Mutating a minibinder against an Isoptericola N-acetyltransferase

The target, an Isoptericola N-acetyltransferase or possibly one domain of it: MSSPADVDIHHDPEHGRYEARLPAPAGSPDGGAHAIGVLRYHREGDVVVIPSTVVIPEHRGHGVADALVHRALDDIAAAGATVRPDCWFVETWLRRHPDYQYLRWSE

The starting binder, 71 residues long: QSAREEFERENPDIVEFFAENGYRIVRVEVVERPDGAWFNVFVIRAGESEEAARRRRFSAPYQFYVRRRRR

Here is the predicted structure of the unmutated complex.
């Protein structure tokens, strides 16, 4: 059972990334929250560039990357910035979410 | 130097991310594009032999786009 509801999205602004973290699985001897997904970003002027969104193979397809993108774009909107999706996943996500299209950086 | 060595040097955070989750990078391929390049990064479970992984074919690669035009 893997769902976005089990994932905690942690923002690390000093390193320009969001981490999707799971608590240790039940029964794990060395439990510790680990990032199972990461979204990296950096700024080019007033534009937030998202060049990669990565989720480990066994957690792909369970909404983890969706949660990372959603959180990052909400924060970008709150900051009044725009986004350049240099990542196929984020580009596709924006096409599926028209309410967020206005965030797209345009030349 | 190989594409894998270059990718690992330039992206230590991604290497660490996979290692913490029990994966390692086994292969990196570069696909040139007009304004940059795609890096196709293949991983396996850290305890798996490369021979066994090759027999099963690697999972779909992780793609990282590097824009080469200066900003």
């Amino acid at each position: 059972m893997s769902s976005p509801a089990d994932v905690d999205i942690h923002h690390d602004p000093e390193h320009g990334r969001y981490e999707a973290r799971l608590p240790a699985p039940a029964g794990s001897p060395d439990g510790g929250a680990h990032a199972i997904g990461v979204l990296r970003y950096h700024r080019e002027g007033d534009v937030v560039v998202i060049p990669s969104t990565v989720v480990i193979p066994e957690h792909r397809g369970h909404g983890v990357a969706d949660a990372l993108v959603h959180r990052a774009l909400d924060d970008i909107a709150a900051a009044g910035a725009t986004v350049r999706p240099d990542c196929w996943f984020v580009e596709t996500w924006l096409r599926r979410h028209p309410d967020y299209q206005y965030l797209r950086w345009s030349e | 130097q190989s594409a894998r060595e270059e990718f690992e040097r330039e992206n230590p955070d991604i290497v660490e991310f996979f290692a913490e989750n029990g994966y390692r990078i086994v292969r990196v391929e570069v696909v040139e594009r007009p304004d940059g390049a795609w890096f196709n990064v293949f991983v396996i479970r850290a305890g798996e032999s490369e021979e066994a992984a090759r027999r099963r074919r690697f999972s779909a690669p992780y793609q990282f786009y590097v824009r080469r035009r200066r900003r």

The site centres on the target's strands at H34–R40 and S52–V55, continues through I56, P57, E58 and R60, and is flanked by P85–W88. The binder presents its second helix and third strand to this surface. Nothing here is measured: the structures and the effects on binding all come from a prediction model. Each mutant is compared with the parent, meaning the best design up to that point.

1. F17Y adds a hydroxyl to a residue in the binder's second helix, where the phenylalanine lies against target A35, I36, G37, V38, V54 and I56. Predicted binding deteriorates sharply versus the parent. The model cannot place the mutant with any confidence, so there are no new contacts to inspect. The patch is largely nonpolar, and the likely trouble is fitting an extra polar group into it and stripping away that group's water.

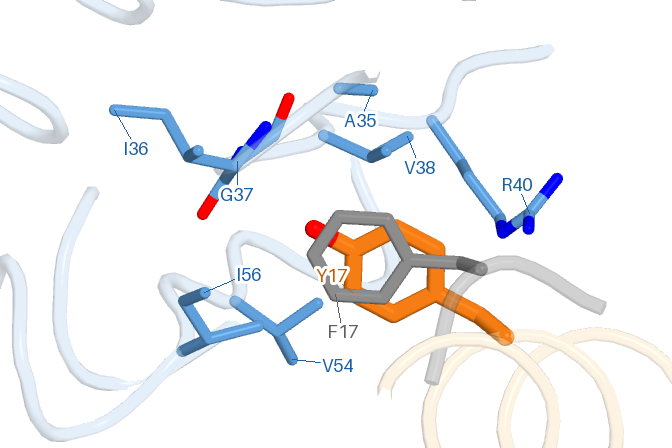
F17Y beside target A35–V38, R40, V54 and I56, with the old side chain gray, the new one orange and the target's residues blue. In every panel, a dashed line is a polar contact in that particular model; only those that persist from model to model count as bonds in the text.

2. Y23F removes a hydroxyl from the binder's first strand, where the tyrosine rests on target I56 and P57. In silico, affinity is on par with the parent's. The phenylalanine stays on P57 and touches E58 in place of I56. The ring appears to do the useful work, with little net contribution from the hydroxyl. Tyrosine stays.

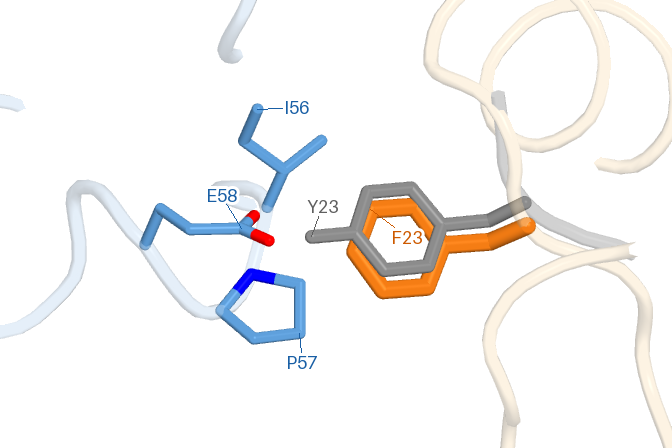
Y23F with target I56, P57 and E58.

3. Y65R is on the binder's third strand, where the tyrosine only grazes target P51 and D86. The predicted binding outlook is positive, and this mutant becomes the parent. The arginine lies against D86 and forms a salt bridge with it, and their backbones hydrogen-bond. Nearby, binder Q63 gains hydrogen bonds to target W88, one of them between backbones, and binder R67 is no longer close to the like charge of target R84. There are small shifts in the helix too: binder I14 moves from target R40 to S52, and binder F17 loses target A35. Pairing a positive side chain with the aspartate probably helps settle the whole strand against the target's D86–W88 segment.

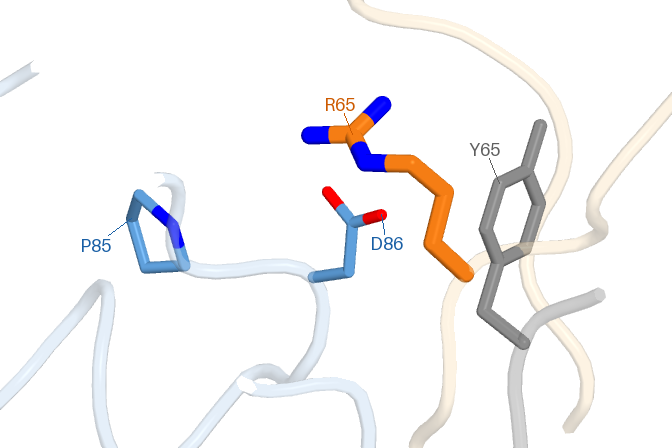
Y65R with target P85 and D86.

4. P61N alters the loop leading into the binder's third strand, where the proline makes only glancing contact with target R60. The prediction is that it reduces binding, so it is dropped. The asparagine's backbone hydrogen-bonds to R60, but binder A60 and Y62 both lose their hydrogen bonds to that arginine, although A60 now touches target P57. Binder Y23 also loses a bond to the backbone of target E58. Proline restricts the backbone, and it plausibly holds this loop in a shape that serves its neighbours.

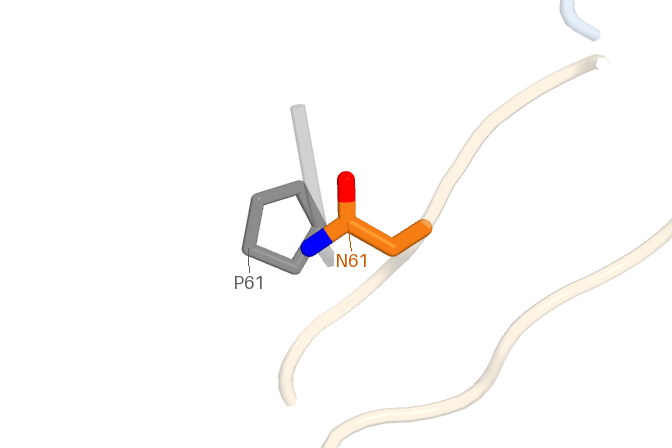
P61N, with no target residue near enough to be drawn.

5. E16A trims a glutamate in the binder's second helix that has no consistent contact with the target. Predicted binding holds steady. The alanine makes no lasting contact either. It suits a helix well, and the lost charge apparently matters little here. The parent is unchanged.

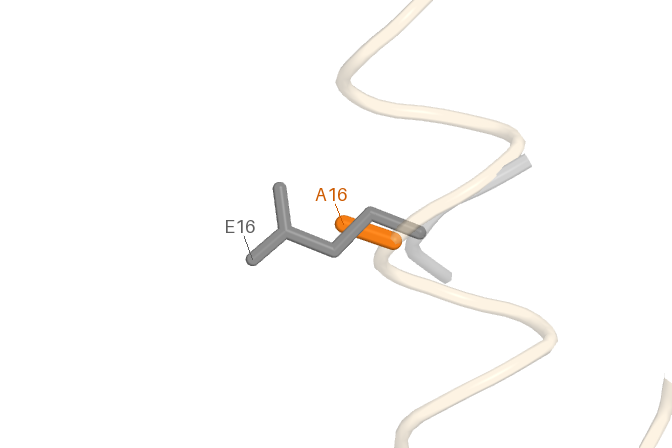
E16A, with no target residue within drawing range.

6. A60S adds a hydroxyl to a binder loop residue whose backbone hydrogen-bonds to target R60. Computed affinity is level with the parent's. Serine keeps the same bond, as one might expect when a main-chain interaction is paired with a side chain that stays small. With nothing gained, alanine is retained.

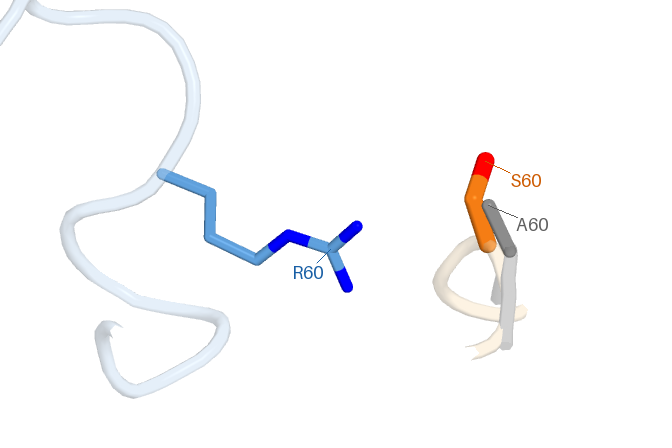
Binder A60S with target R60.

7. F17L puts an aliphatic side chain in place of the binder ring, which in this parent covers target I36, G37, V38, V54 and I56. The predicted outlook for binding is neutral. Leucine covers nearly the same ground, gaining A35 and giving up V38, while binder I14 and F18 pick up target V54 and I56, respectively. Against that, I14 leaves target S52, binder Y62 loses its hydrogen bond to target R60, and binder Q63 loses its backbone bond to target W88. Taken with the tyrosine result, this suggests that the patch needs nonpolar bulk, which need not be aromatic. Phenylalanine stays.

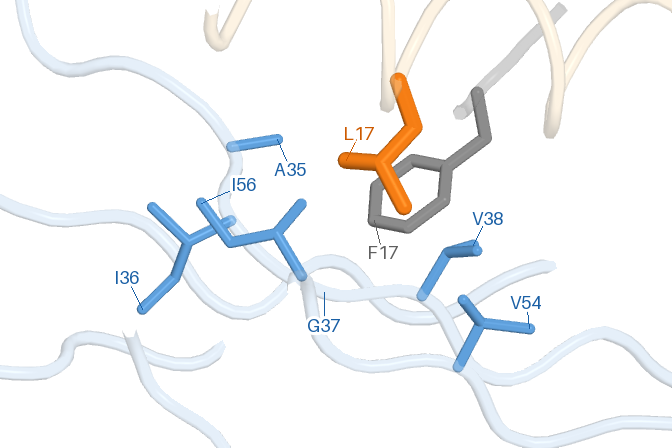
F17L with target A35–V38, V54 and I56.

8. N21D turns an amide into a carboxylate in the binder's second helix, where the asparagine hydrogen-bonds to target H34 and leans on I56. The model calls a large reduction in binding, and the mutation is discarded. Aspartate keeps both contacts, but the binder shifts on the target. Binder F17 gains target V55 and binder F18 gains I56 and P57, while binder Y23, V43 and Y62 lose contacts with target E58, P57 and V54, respectively. The local contacts do not explain the drop. One possibility is that a charge is costly to shelter beside I56; another is the loss of the amide's ability to donate a hydrogen bond.

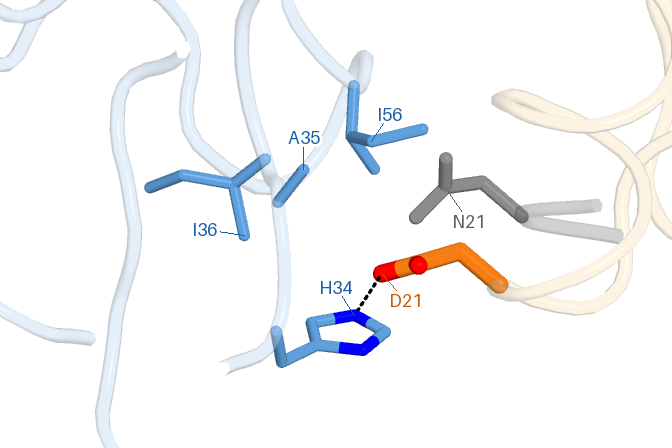
N21D with target H34, A35, I36 and I56.

9. F64M is on the binder's third strand, where the phenylalanine sits against target S52 and V54. Predicted binding improves greatly, and this mutant, which also carries Y65R, becomes the parent. Methionine itself keeps only the S52 contact. Elsewhere, binder F18 reaches target I56 and binder R33 meets target W88, while binder I14 leaves S52 and binder Q63 loses one hydrogen bond to W88, keeping the one between backbones. These exchanges hardly account for so large a gain. My guess is that a slimmer, flexible side chain lets the surrounding surfaces seat better than a rigid ring does.

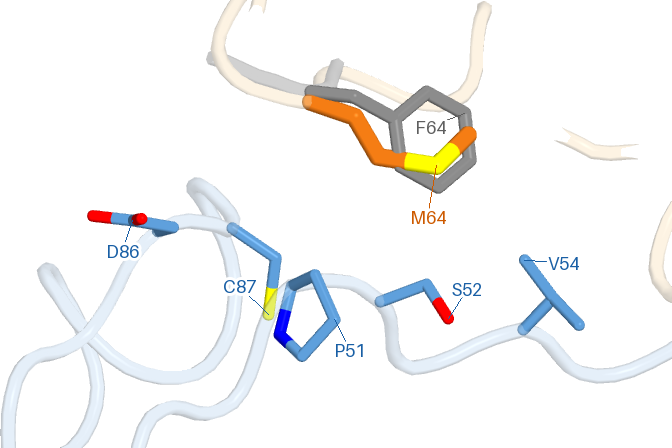
F64M with target P51, S52, V54, D86 and C87.

10. F58N replaces a binder loop phenylalanine that makes no sustained contact with the target. In silico, affinity falls far below the parent's, so the phenylalanine is kept. Asparagine does not engage the target either, yet binder R33 comes off target W88 and binder Y62 loses its hydrogen bond to target R60. The effect seems indirect: the ring may support the binder's own fold and position the loop that follows.

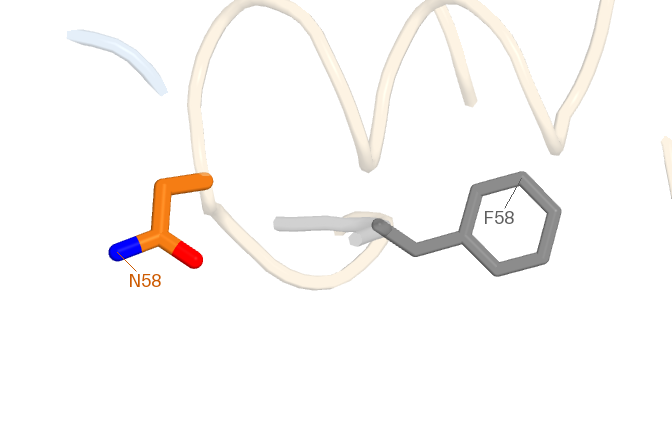
F58N, with the old binder overlaid on the new pose and no target residue near enough to be drawn.

11. P61N is now made in the F64M/Y65R parent, where the binder's proline again just brushes target R60. The predicted binding outlook is strongly negative, and proline stays. As before, the asparagine gains a backbone hydrogen bond to R60, while binder A60 loses its own and touches target P57. Binder F18 also comes away from target I56. Seeing the same rearrangement in both backgrounds supports the idea that proline sets the loop's geometry.

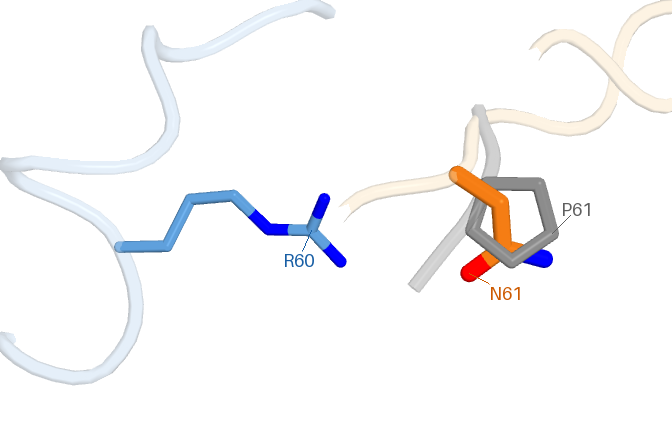
P61N with target R60.

12. F17Y is also revisited in this parent, where the binder's phenylalanine spans target A35–V38, V54 and I56. The prediction is reduced binding, and the parent stands. This time there is a pose to examine: tyrosine hydrogen-bonds to the backbone of target A35 and G37 and still lies on V38, V54 and I56. However, binder F18 loses target I56, and binder N21 and Y23 lose their bonds to the backbone of target A35 and E58, respectively. Binder D35 also ends up near target E91, a like charge. The hydroxyl finds partners, but apparently at the expense of the surrounding interface.

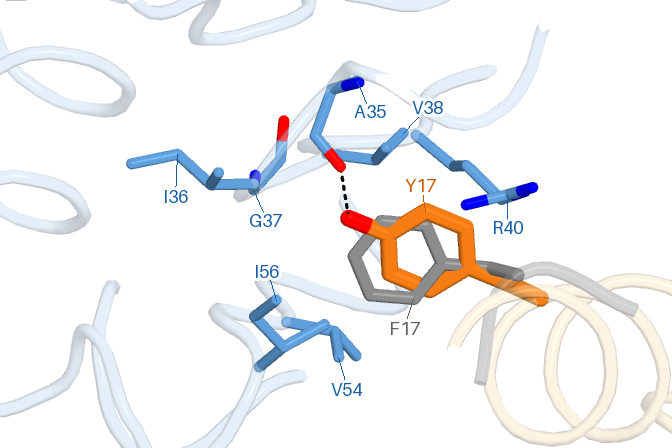
F17Y with target A35–V38, R40, V54 and I56.

13. Q63L changes a residue on the binder's third strand that lies against target W88 and shares a backbone hydrogen bond with it. Predicted binding deteriorates severely, and the mutation is not kept. No reliable pose emerges. Leucine could in principle make the same backbone bond and pack on a tryptophan, so the cause is uncertain. Glutamine's unbranched shape or polar tip may suit this spot better than a branched hydrocarbon.

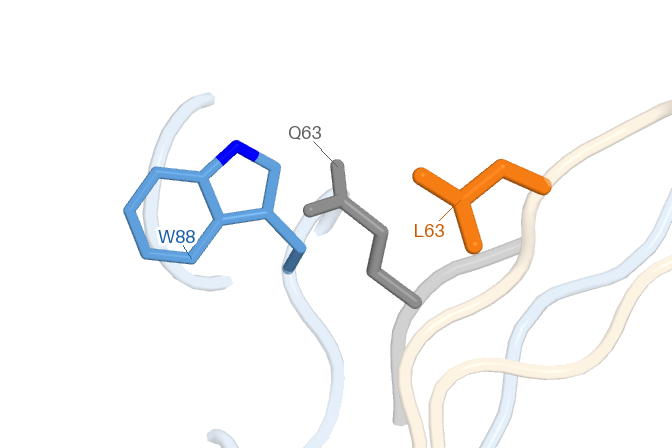
Q63L overlaid on the parent's pose, with target W88.

14. E29V replaces a glutamate in the binder's first strand that has no regular partner on the target. Modelled affinity is about equal to the parent's. Valine stays clear of the target too. Although it generally favours strands, that brings no evident benefit here, and the mutation is not carried forward.

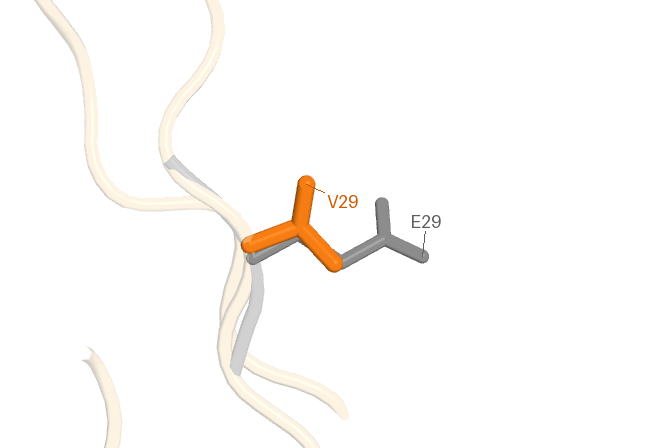
E29V, with no target residue close enough to be drawn.

15. Y62R is on the binder's third strand, where the tyrosine lies against target V54, V55 and R60 and hydrogen-bonds to both R60 and the V55 backbone. The computed outlook for binding is strongly negative, so tyrosine remains. The model finds no trustworthy placement for the mutant. Arginine probably fails in two ways, removing a ring that suits the valines and bringing a positive charge next to target R60.

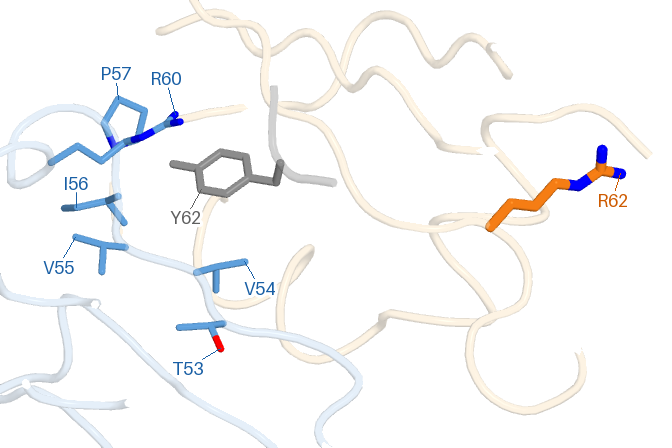
Y62R overlaid on the parent's pose, with target T53–P57 and R60.

16. R65P replaces the binder arginine that engages target D86 through packing, a salt bridge and a backbone hydrogen bond. The model predicts a large loss of binding, and arginine is retained. Proline still touches D86 but makes neither polar interaction. Binder W38 loses target D86 and C87, and binder R33 loses target W88. New contacts from binder N11, Y62 and M64 to target R40, P57 and V54, respectively, do not make up for it. Proline has no charge and no backbone NH and fits poorly in strands, any of which could loosen this side of the interface.

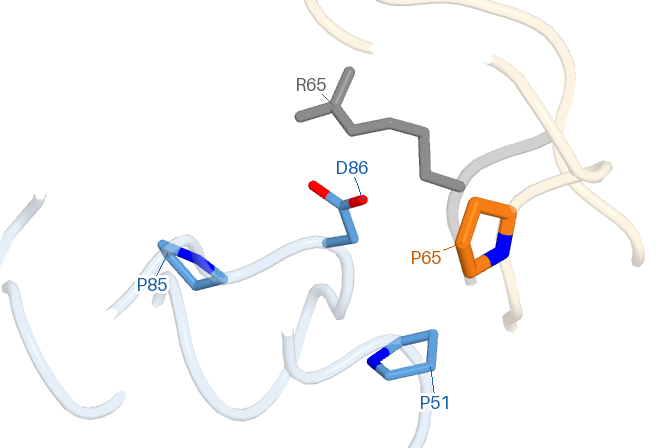
R65P with target P51, P85 and D86.

17. A60Y puts a large ring at the binder loop position whose backbone hydrogen-bonds to target R60. Predicted binding deteriorates steeply, and alanine stays. The mutant has no dependable pose. Since serine is tolerated here, size is the likely problem, with tyrosine crowding either the target or the binder's own loop.

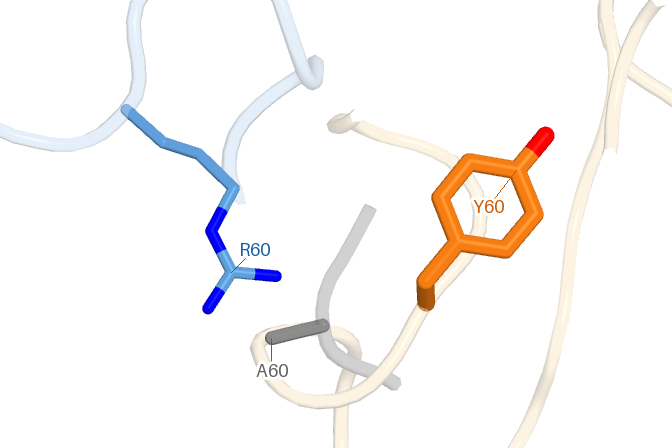
Binder A60Y with target R60.

The best design is F64M/Y65R, which has a confidently modelled interface and is predicted to bind far better than the starting binder. Its sequence: QSAREEFERENPDIVEFFAENGYRIVRVEVVERPDGAWFNVFVIRAGESEEAARRRRFSAPYQMRVRRRRR

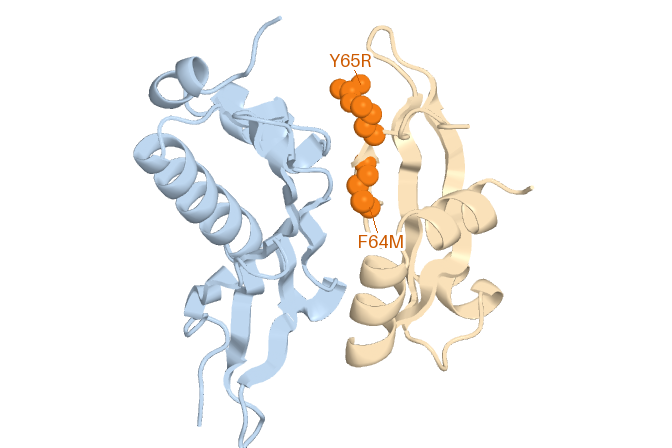
The whole final complex, with the target pale blue, the binder pale orange and the side chains that differ from the start as orange spheres.

For this target, the predictions favour a nonpolar centre with polar anchors on either side. Over target A35–V38, V54 and I56, binder position 17 does well with phenylalanine or leucine, with binder F18 packing alongside and a neutral asparagine at 21. An aromatic ring at binder 23 covers target P57, with or without its hydroxyl. On the binder's third strand, the preferred set is tyrosine at 62 for target V54, V55 and R60, glutamine at 63 for target W88, methionine at 64 beside target S52, and arginine at 65 for target D86. The loop leading into that strand does best with phenylalanine at 58, a small residue at 60 and proline at 61, even though their side chains do little or nothing directly at the interface. Binder positions 16 and 29 tolerate the mutations tried. The predictions argue against a hydroxyl on the ring at 17, a negative charge at 21, a positive charge at 62, leucine at 63 and proline at 65, and against adding bulk or flexibility to the loop that faces target R60.